# Side-chain changes in a minibinder against a tetratricopeptide repeat protein

The target is a tetratricopeptide repeat protein from Cytophagales, or possibly one domain of it: MSAIQELDDNTHQQIARRSAAGNEYMEQGNYVSAIDEFRAAFKLVPEPYQDSDASLGLLASLGEAYYFTGEYLHAHAALAKAMHVPGAIGTPHIHLRLGEVQFELGNTQRAADELLRAYMGGGEEIFEGEDEKYFAFLKRNAVL

The starting design is an 84-residue minibinder: MSEAERIVMELMKEFNEVRKRVLEEIRESGDPGSPENQRAKRKLDRLDEIEDEMPWLAYEGDEESLEKFDEALEEFREILEELR

This is the structural model for those sequences.
């Protein structure tokens, strides 16, 4: 094993450890610590990040954590970056969260588009448990 | 919230209004495939790409990220002005 391959394996293990720690903090509702772990993990992902198996999960989780802390610009940053990773477009939950974030930021055109994509992929059920204002907004601003 | 992040928030609001207007103008033209309307669509697409990138660069906040942010910001403002 070369030094280059050994460093790459160590990097993958660090990413996995930090991601697992971040997920545990999410389950505890400790979003601040979850953010710290997910950010640290993502900094270890080599460019282009779109090719790494870890990227979609890390960016989606980071965006989720920022959404729950109400840091909507930071949530947008992570979720928008996630949308450029393969598999993101086929994940209605990411569209849901991005649409909610866009709503909170006042980006009404994009909020309606993303919430519609979430609805088309997940149906009305994806909005169960969410603040009712988001589905109400979608109904007013999109042809369902 | 940093100064860069505040700038992003202001630009996102302005772009939201410009996007709405430009799409309406294309629809009202009845000729979305015209070269002029296709150029406008490409400009909107480029602004969408930059809007996805700028918040992350502002958030990272290190010297390299802020240099890239300044470049993205300049391009964003140029395209936005072209669409006014």
């Amino acid at each position: 094993m070369s030094a280059i391959q050994e460093l790459d394996d160590n990097t993958h293990q660090q990413i996995a450890r930090r991601s697992a720690a971040g997920n545990e903090y999410m389950e505890q509702g400790n979003y601040v610590s979850a953010i710290d772990e997910f950010r640290a993990a993502f900094k270890l992902v080599p460019e282009p990040y779109q090719d790494s198996d870890a990227s979609l999960g890390l960016l989606a989780s980071l965006g989720e954590a920022y959404y729950f802390t109400g840091e909507y610009l930071h949530a947008h940053a992570a979720l928008a970056k996630a949308m450029h990773v393969p598999g993101a477009i086929g994940t209605p939950h990411i569209h849901l969260r991005l649409g909610e974030v866009q709503f909170e930021l006042g980006n009404t055109q994009r909020a309606a588009d993303e919430l519609l994509r979430a609805y088309m992929g997940g149906g009305e059920e994806i909005f169960e448990g969410e603040d009712e204002k988001y589905f109400a907004f979608l109904k007013r601003n999109a042809v369902l | 919230m940093s100064e860069a992040e505040r700038i992003v928030m202001e630009l996102m609001k302005e772009f939201n209004e410009v996007r709405k207007r430009v799409l309406e103008e294309i629809r009202e033209s009845g000729d979305p495939g015209s070269p002029e309307n296709q150029r406008a669509k490409r400009k909107l697409d480029r602004l969408d790409e930059i809007e996805d990138e700028m918040p992350w660069l502002a958030y990272e906040g290190d010297e390299e990220s802020l240099e890239k942010f300044d470049e993205a910001l300049e391009e964003f403002r140029e395209i936005l002005e072209e669409l006014r």

All structures and binding outcomes here come from computation, not from experiment.

The site is largely helical. On binder helix 1, E5, M9 and M12 lie along target L73, H74, H76 and L105, while N16 and R19 meet the target stretch from N107 to Q109. On binder helix 2, E51 and D52 form salt bridges with target R110, P55 and W56 rest against target A77 and its neighbours, and Y59 reaches target R39 and Y66.

Each variant is made from, and compared with, the best design so far, called the incumbent. Residues belong to the binder unless marked as the target's.

## The N107–Q109 stretch and L73 of the target

The N16T variant's predicted affinity for the target decreases. N16 lies against target N107 and hydrogen-bonds to target T108 and the backbone of target Q109, whereas threonine only rests against target Q109. The shorter, branched side chain probably cannot reach the partners of the asparagine amide.

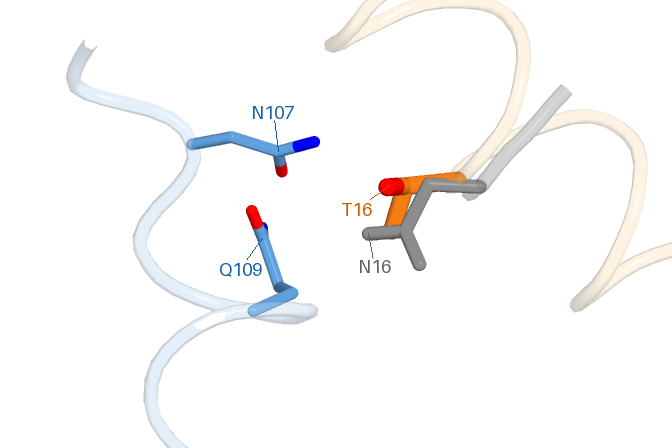
N16T near target N107 and Q109, with the old binder laid onto the new pose, the old side chain gray, the new one orange and target residues blue. Each close-up shows one of several predicted models, with close polar atoms joined by dashes; only those that persist from model to model count as bonds in the text.

After S2T/M9L/K68R, the binder is predicted to hold the target more tightly than the incumbent does, and all three changes are carried forward. L9 keeps methionine's contact with target L73 but not with target L105. Positions 2, in a loop, and 68, in helix 3, make no lasting contact before or after. The contacts do not explain the gain, and no single change can be credited.

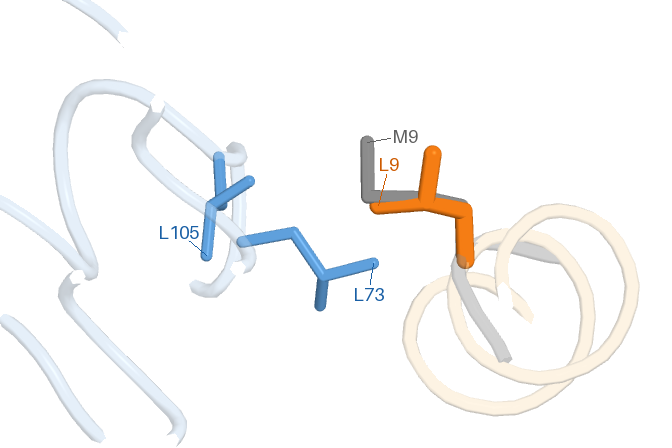
M9L beside target L73 and L105.

## The surface around target A77

Binding is evaluated for P55A, which helps in the model and joins the incumbent. Proline touches target H76 and A77, and alanine only the latter. M12 gains contact with target L73 and L105, while E51 loses hydrogen bonds to target H76 and N107, as does D52 to target H84. Alanine restores a backbone NH within helix 2, so a more regular, better-seated helix may account for the benefit.

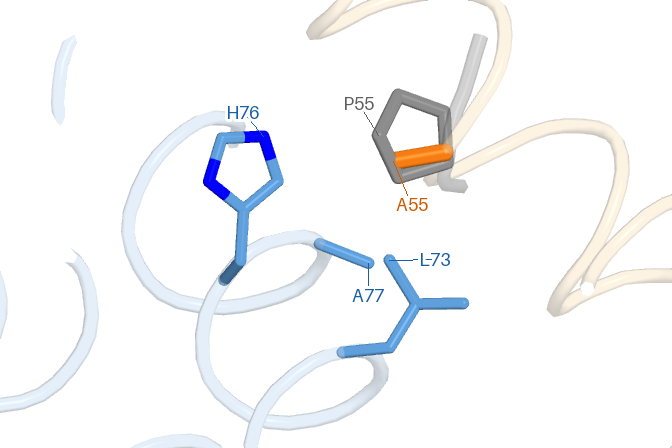
P55A facing target L73, H76 and A77.

Here A55I/Y59F is examined, and predicted binding is diminished. Isoleucine extends from target A77 to target L73 and H76, which M12 no longer touches. Phenylalanine keeps the ring contacts and adds target L62, but has no hydroxyl to hydrogen-bond with target R39 and Y66. Either crowding at position 55 or the missing hydroxyl could outweigh the added packing.

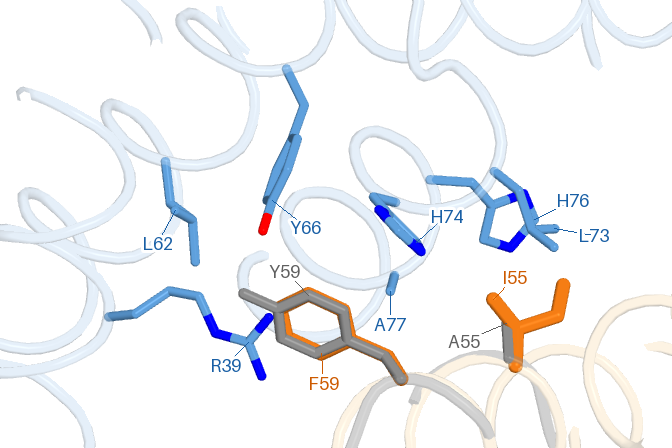
A55I and Y59F among target R39, L62, Y66, L73, H74, H76 and A77.

The binder is altered by E5K/M12E/A55I, and its modelled grip is greatly loosened. K5 loses glutamate's contact with target L73 and its hydrogen bond to target H74. E12 hydrogen-bonds to target N107 instead of covering target L73, H76 and L105, while I55 adds contact with target L73. Helix 1 appears to lose much of its footing, though the three effects cannot be separated.

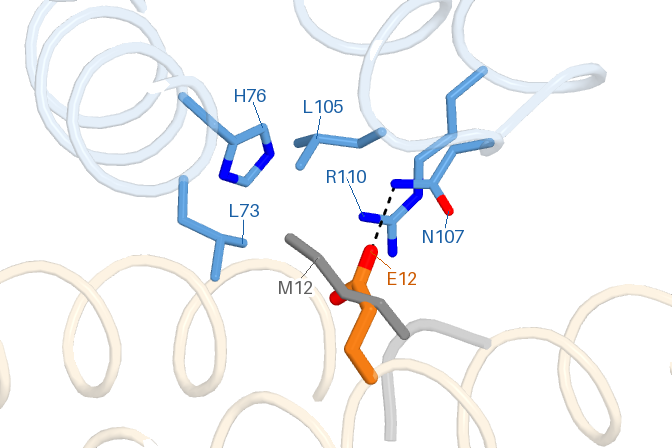
M12E with target L73, H76, L105, N107 and R110.

The E5A/W56L variant's computed affinity falls sharply. Tryptophan spans target F42, L59, A77, A78 and K81, of which leucine reaches only the last. A5 merely grazes target L73 and cannot hydrogen-bond to target H74. A new salt bridge between E60 and target K81 does not compensate. Uncovering the nonpolar surface beneath the indole ring is probably costly, although the change at position 5 may share the blame.

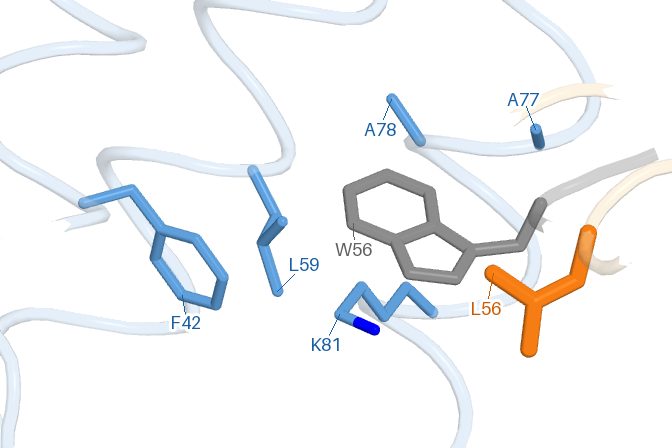
W56L against target F42, L59, A77, A78 and K81.

## The L73, H76 and L105 patch of the target

After M12H/Y59M, the binder is expected to hold the target more loosely than the incumbent does. H12 hydrogen-bonds to target H76 and touches target L105 and N107, but leaves target L73. M59 stays against target Y66, H74 and A77 without tyrosine's hydrogen bonds to target R39 and Y66. That loss, shared with Y59F, is a plausible contributor.

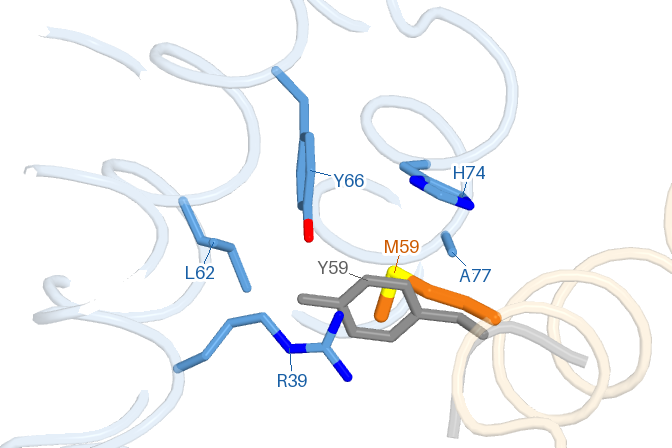
Y59M with target R39, L62, Y66, H74 and A77.

Binding is evaluated for E5L/M12H, which hurts it severely in the prediction. Leucine only brushes target L73 and H74, so a nonpolar side chain seems a poor substitute for the hydrogen-bonding glutamate. H12 leaves target L73 and H76 and hydrogen-bonds to target N107 and the backbone of target L105. Elsewhere, N16 loses its bond to the backbone of target T108, and E51 its salt bridge with target R110.

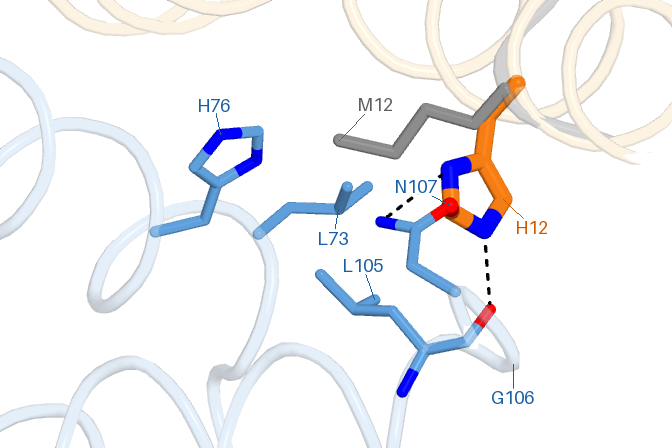
M12H near target L73, H76, L105, G106 and N107.

When L9H/M12A is examined, predicted binding is essentially unaffected, and the incumbent stays. Histidine takes over leucine's contact with target L73. Alanine gives up methionine's packing and only skims target N107. New contacts, including M1 with target L73 and D48 with target R110, may offset the losses. Methionine at position 12 thus appears dispensable, at least in this combination.

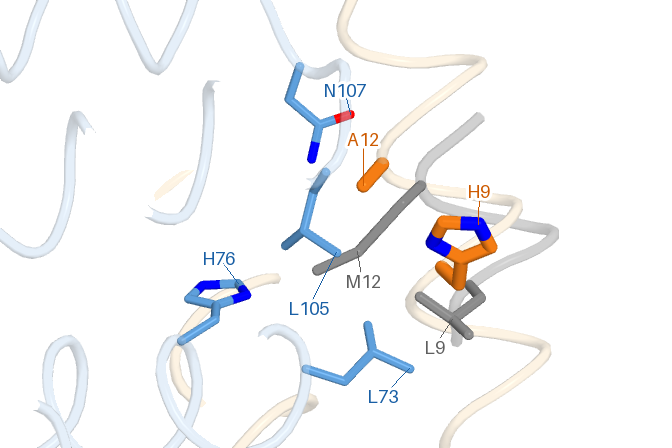
L9H and M12A beside target L73, H76, L105 and N107.

## The edge at target Q109 and R110

The binder is altered by E51L/I79V. Its predicted grip is thereby tightened, and both changes are carried forward. L51 gives up the salt bridge with target R110 and makes only glancing contact with target H76, while position 79 has no stable contact in either form. D48 now lies against target R110, and M12 shifts from target L73 and H76 to target N107. With D48 and D52 near the arginine, E51 may be surplus charge, but an internal effect of V79 is also possible.

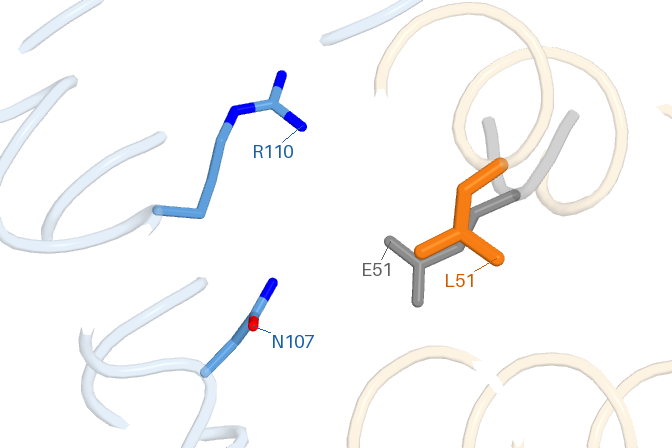
E51L with target N107 and R110.

The K20R variant's predicted affinity is maintained, and the change is not adopted. Lysine and arginine both lie against target Q109, which suggests that either long, positively charged side chain serves here.

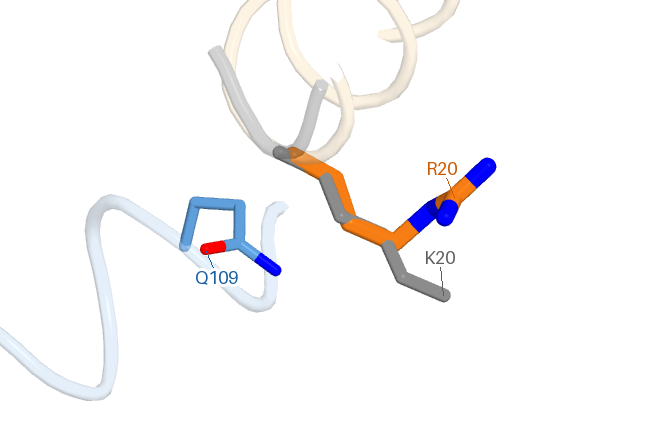
K20R beside target Q109.

## The contact face of binder helix 1

After E5K/L51P, the modelled binder holds on far more loosely than the incumbent does. K5 still touches target L73 but lacks the hydrogen bond to target H74. Proline, like leucine, scarcely meets target H76, although it may distort helix 2. Contacts also lapse along helix 1: L9 with target L73, M12 with target L105, and N16 with target N107.

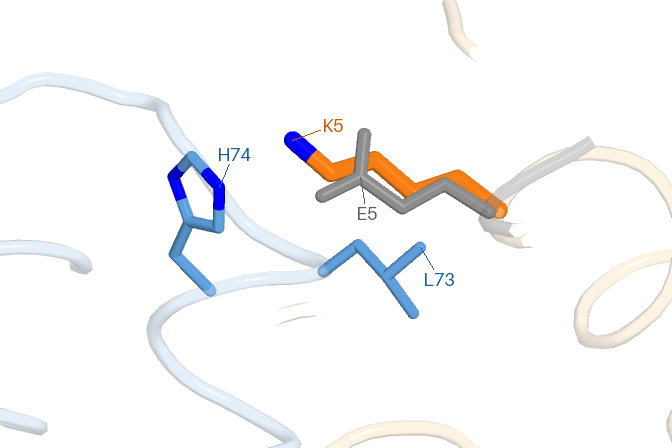
E5K next to target L73 and H74.

Binding is evaluated for N16L/P35E/A55F, which is predicted to hurt it greatly. L16 remains against target N107 but cannot reproduce asparagine's hydrogen bonds to target T108 and Q109. F55 spreads onto target L73 and H76, and position 35 has no steady contact either way. The result is consistent with a need for the amide at 16 and with limited room at 55.

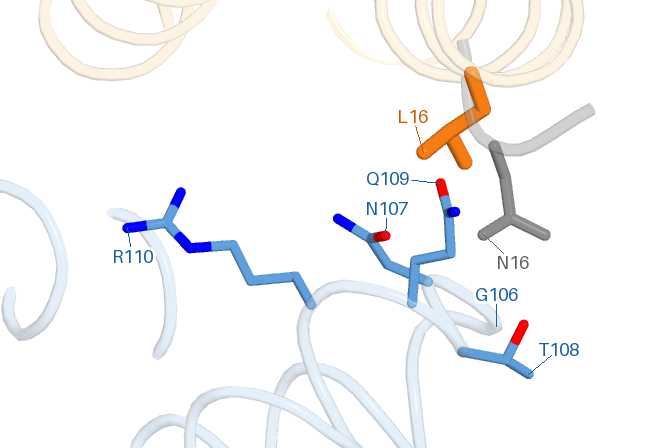
N16L along target G106, N107, T108, Q109 and R110.

Here V8K is examined, and computed binding is diminished by it. Valine lightly touches target L73, whereas lysine hydrogen-bonds to target H76. Both E5 and L9 lose contact with target L73, although M1 gains it. The new bond apparently does not repay the cost of placing a charge beside this nonpolar residue and disturbing the packing around it.

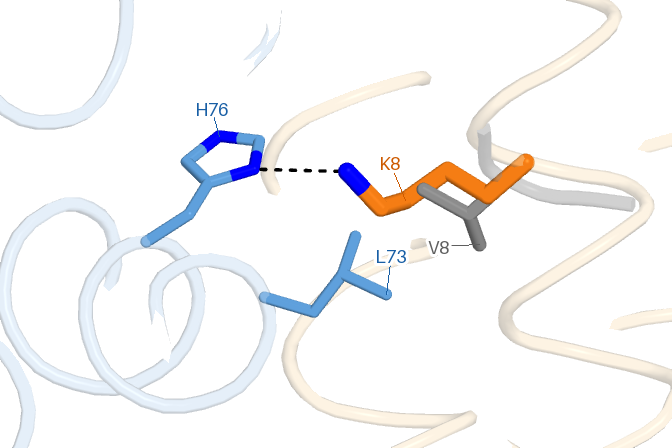
V8K near target L73 and H76.

## The contact face of binder helix 2

The binder is altered by A55R/Y59R, and its expected grip is much loosened. The complex cannot be modelled reliably, so the new contacts are unknown. One arginine may be too large for alanine's place against target A77. The other replaces a tyrosine bonded to target R39 and Y66, and could be repelled by the target arginine.

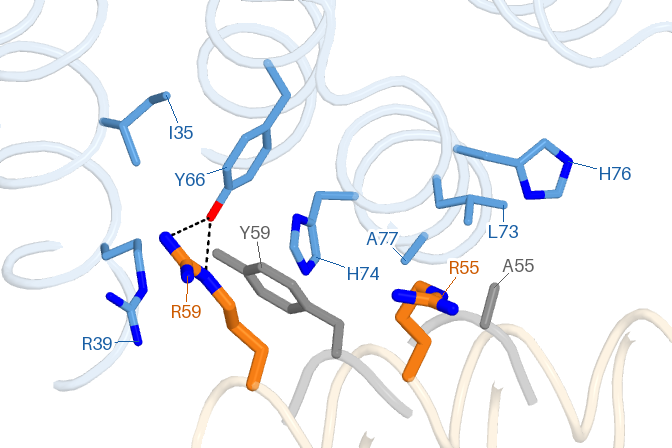
A55R and Y59R with target residues including R39, Y66, H74 and A77.

The D52N/Y59F variant's predicted affinity decreases. N52 keeps the hydrogen bond to target H76 and the contact with target A80 but, being neutral, forms no salt bridge with target R110. F59 sits against target R39, Y66 and H74 without hydrogen bonding, and N16 loses its bonds to target T108. Both changes nearly preserve shape, which points to the lost polar interactions as the cause.

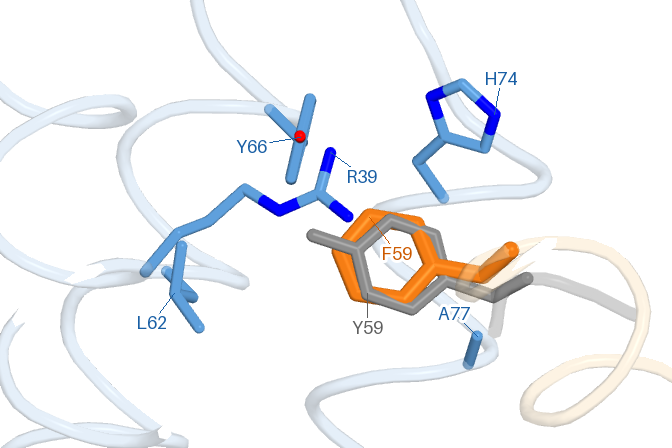
Y59F among target R39, L62, Y66, H74 and A77.

After D52N/W56F, the binder is predicted to hold the target far more loosely than the incumbent does. Its placement is too uncertain for contacts to be assigned. The changes remove the charge that pairs with target R110 and shrink the ring spanning target F42, L59, A77, A78 and K81. Since D52N/Y59F suffers less, the smaller ring at 56 probably matters, though W56F is not tested alone.

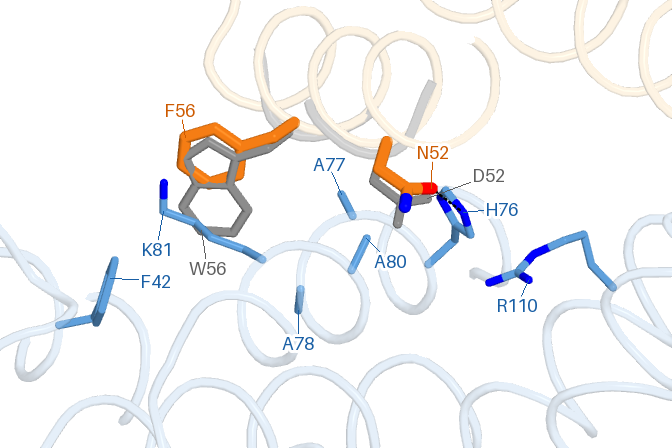
D52N and W56F with target F42, H76, A77, A78, A80, K81 and R110.

## The whole interface

The best design overall carries S2T/M9L/E51L/P55A/K68R/I79V. Its interface is modelled with confidence, and its predicted binding is far better than that of the start.

Its sequence is: MTEAERIVLELMKEFNEVRKRVLEEIRESGDPGSPENQRAKRKLDRLDEILDEMAWLAYEGDEESLERFDEALEEFREVLEELR

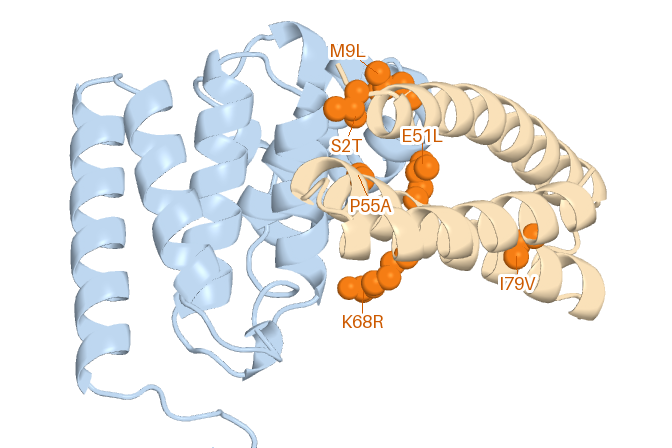
The final complex, with the target pale blue, the binder pale orange and side chains that differ from the start as orange spheres.

On binder helix 2, the predictions favor tryptophan at 56 to cover the nonpolar surface around target F42 and L59, tyrosine at 59 to hydrogen-bond with target R39 and Y66, and a small alanine at 55 against target A77. Aspartates at 48 and 52 pair with target R110, so position 51 need not be acidic. On helix 1, they favor glutamate at 5 for target H74, asparagine at 16 for target T108 and Q109, and valine over lysine at 8, beside target L73. Positions 9, 12 and 20 tolerate some variation.

The evidence for positions 5, 52, 56 and 59, and against bulk at 55, comes only from combined changes. With that caveat, the predictions argue against shrinking W56, placing proline at 51 or 55, enlarging A55, or removing the polar groups of E5, N16, D52 and Y59, even when the replacement offers extra nonpolar contact.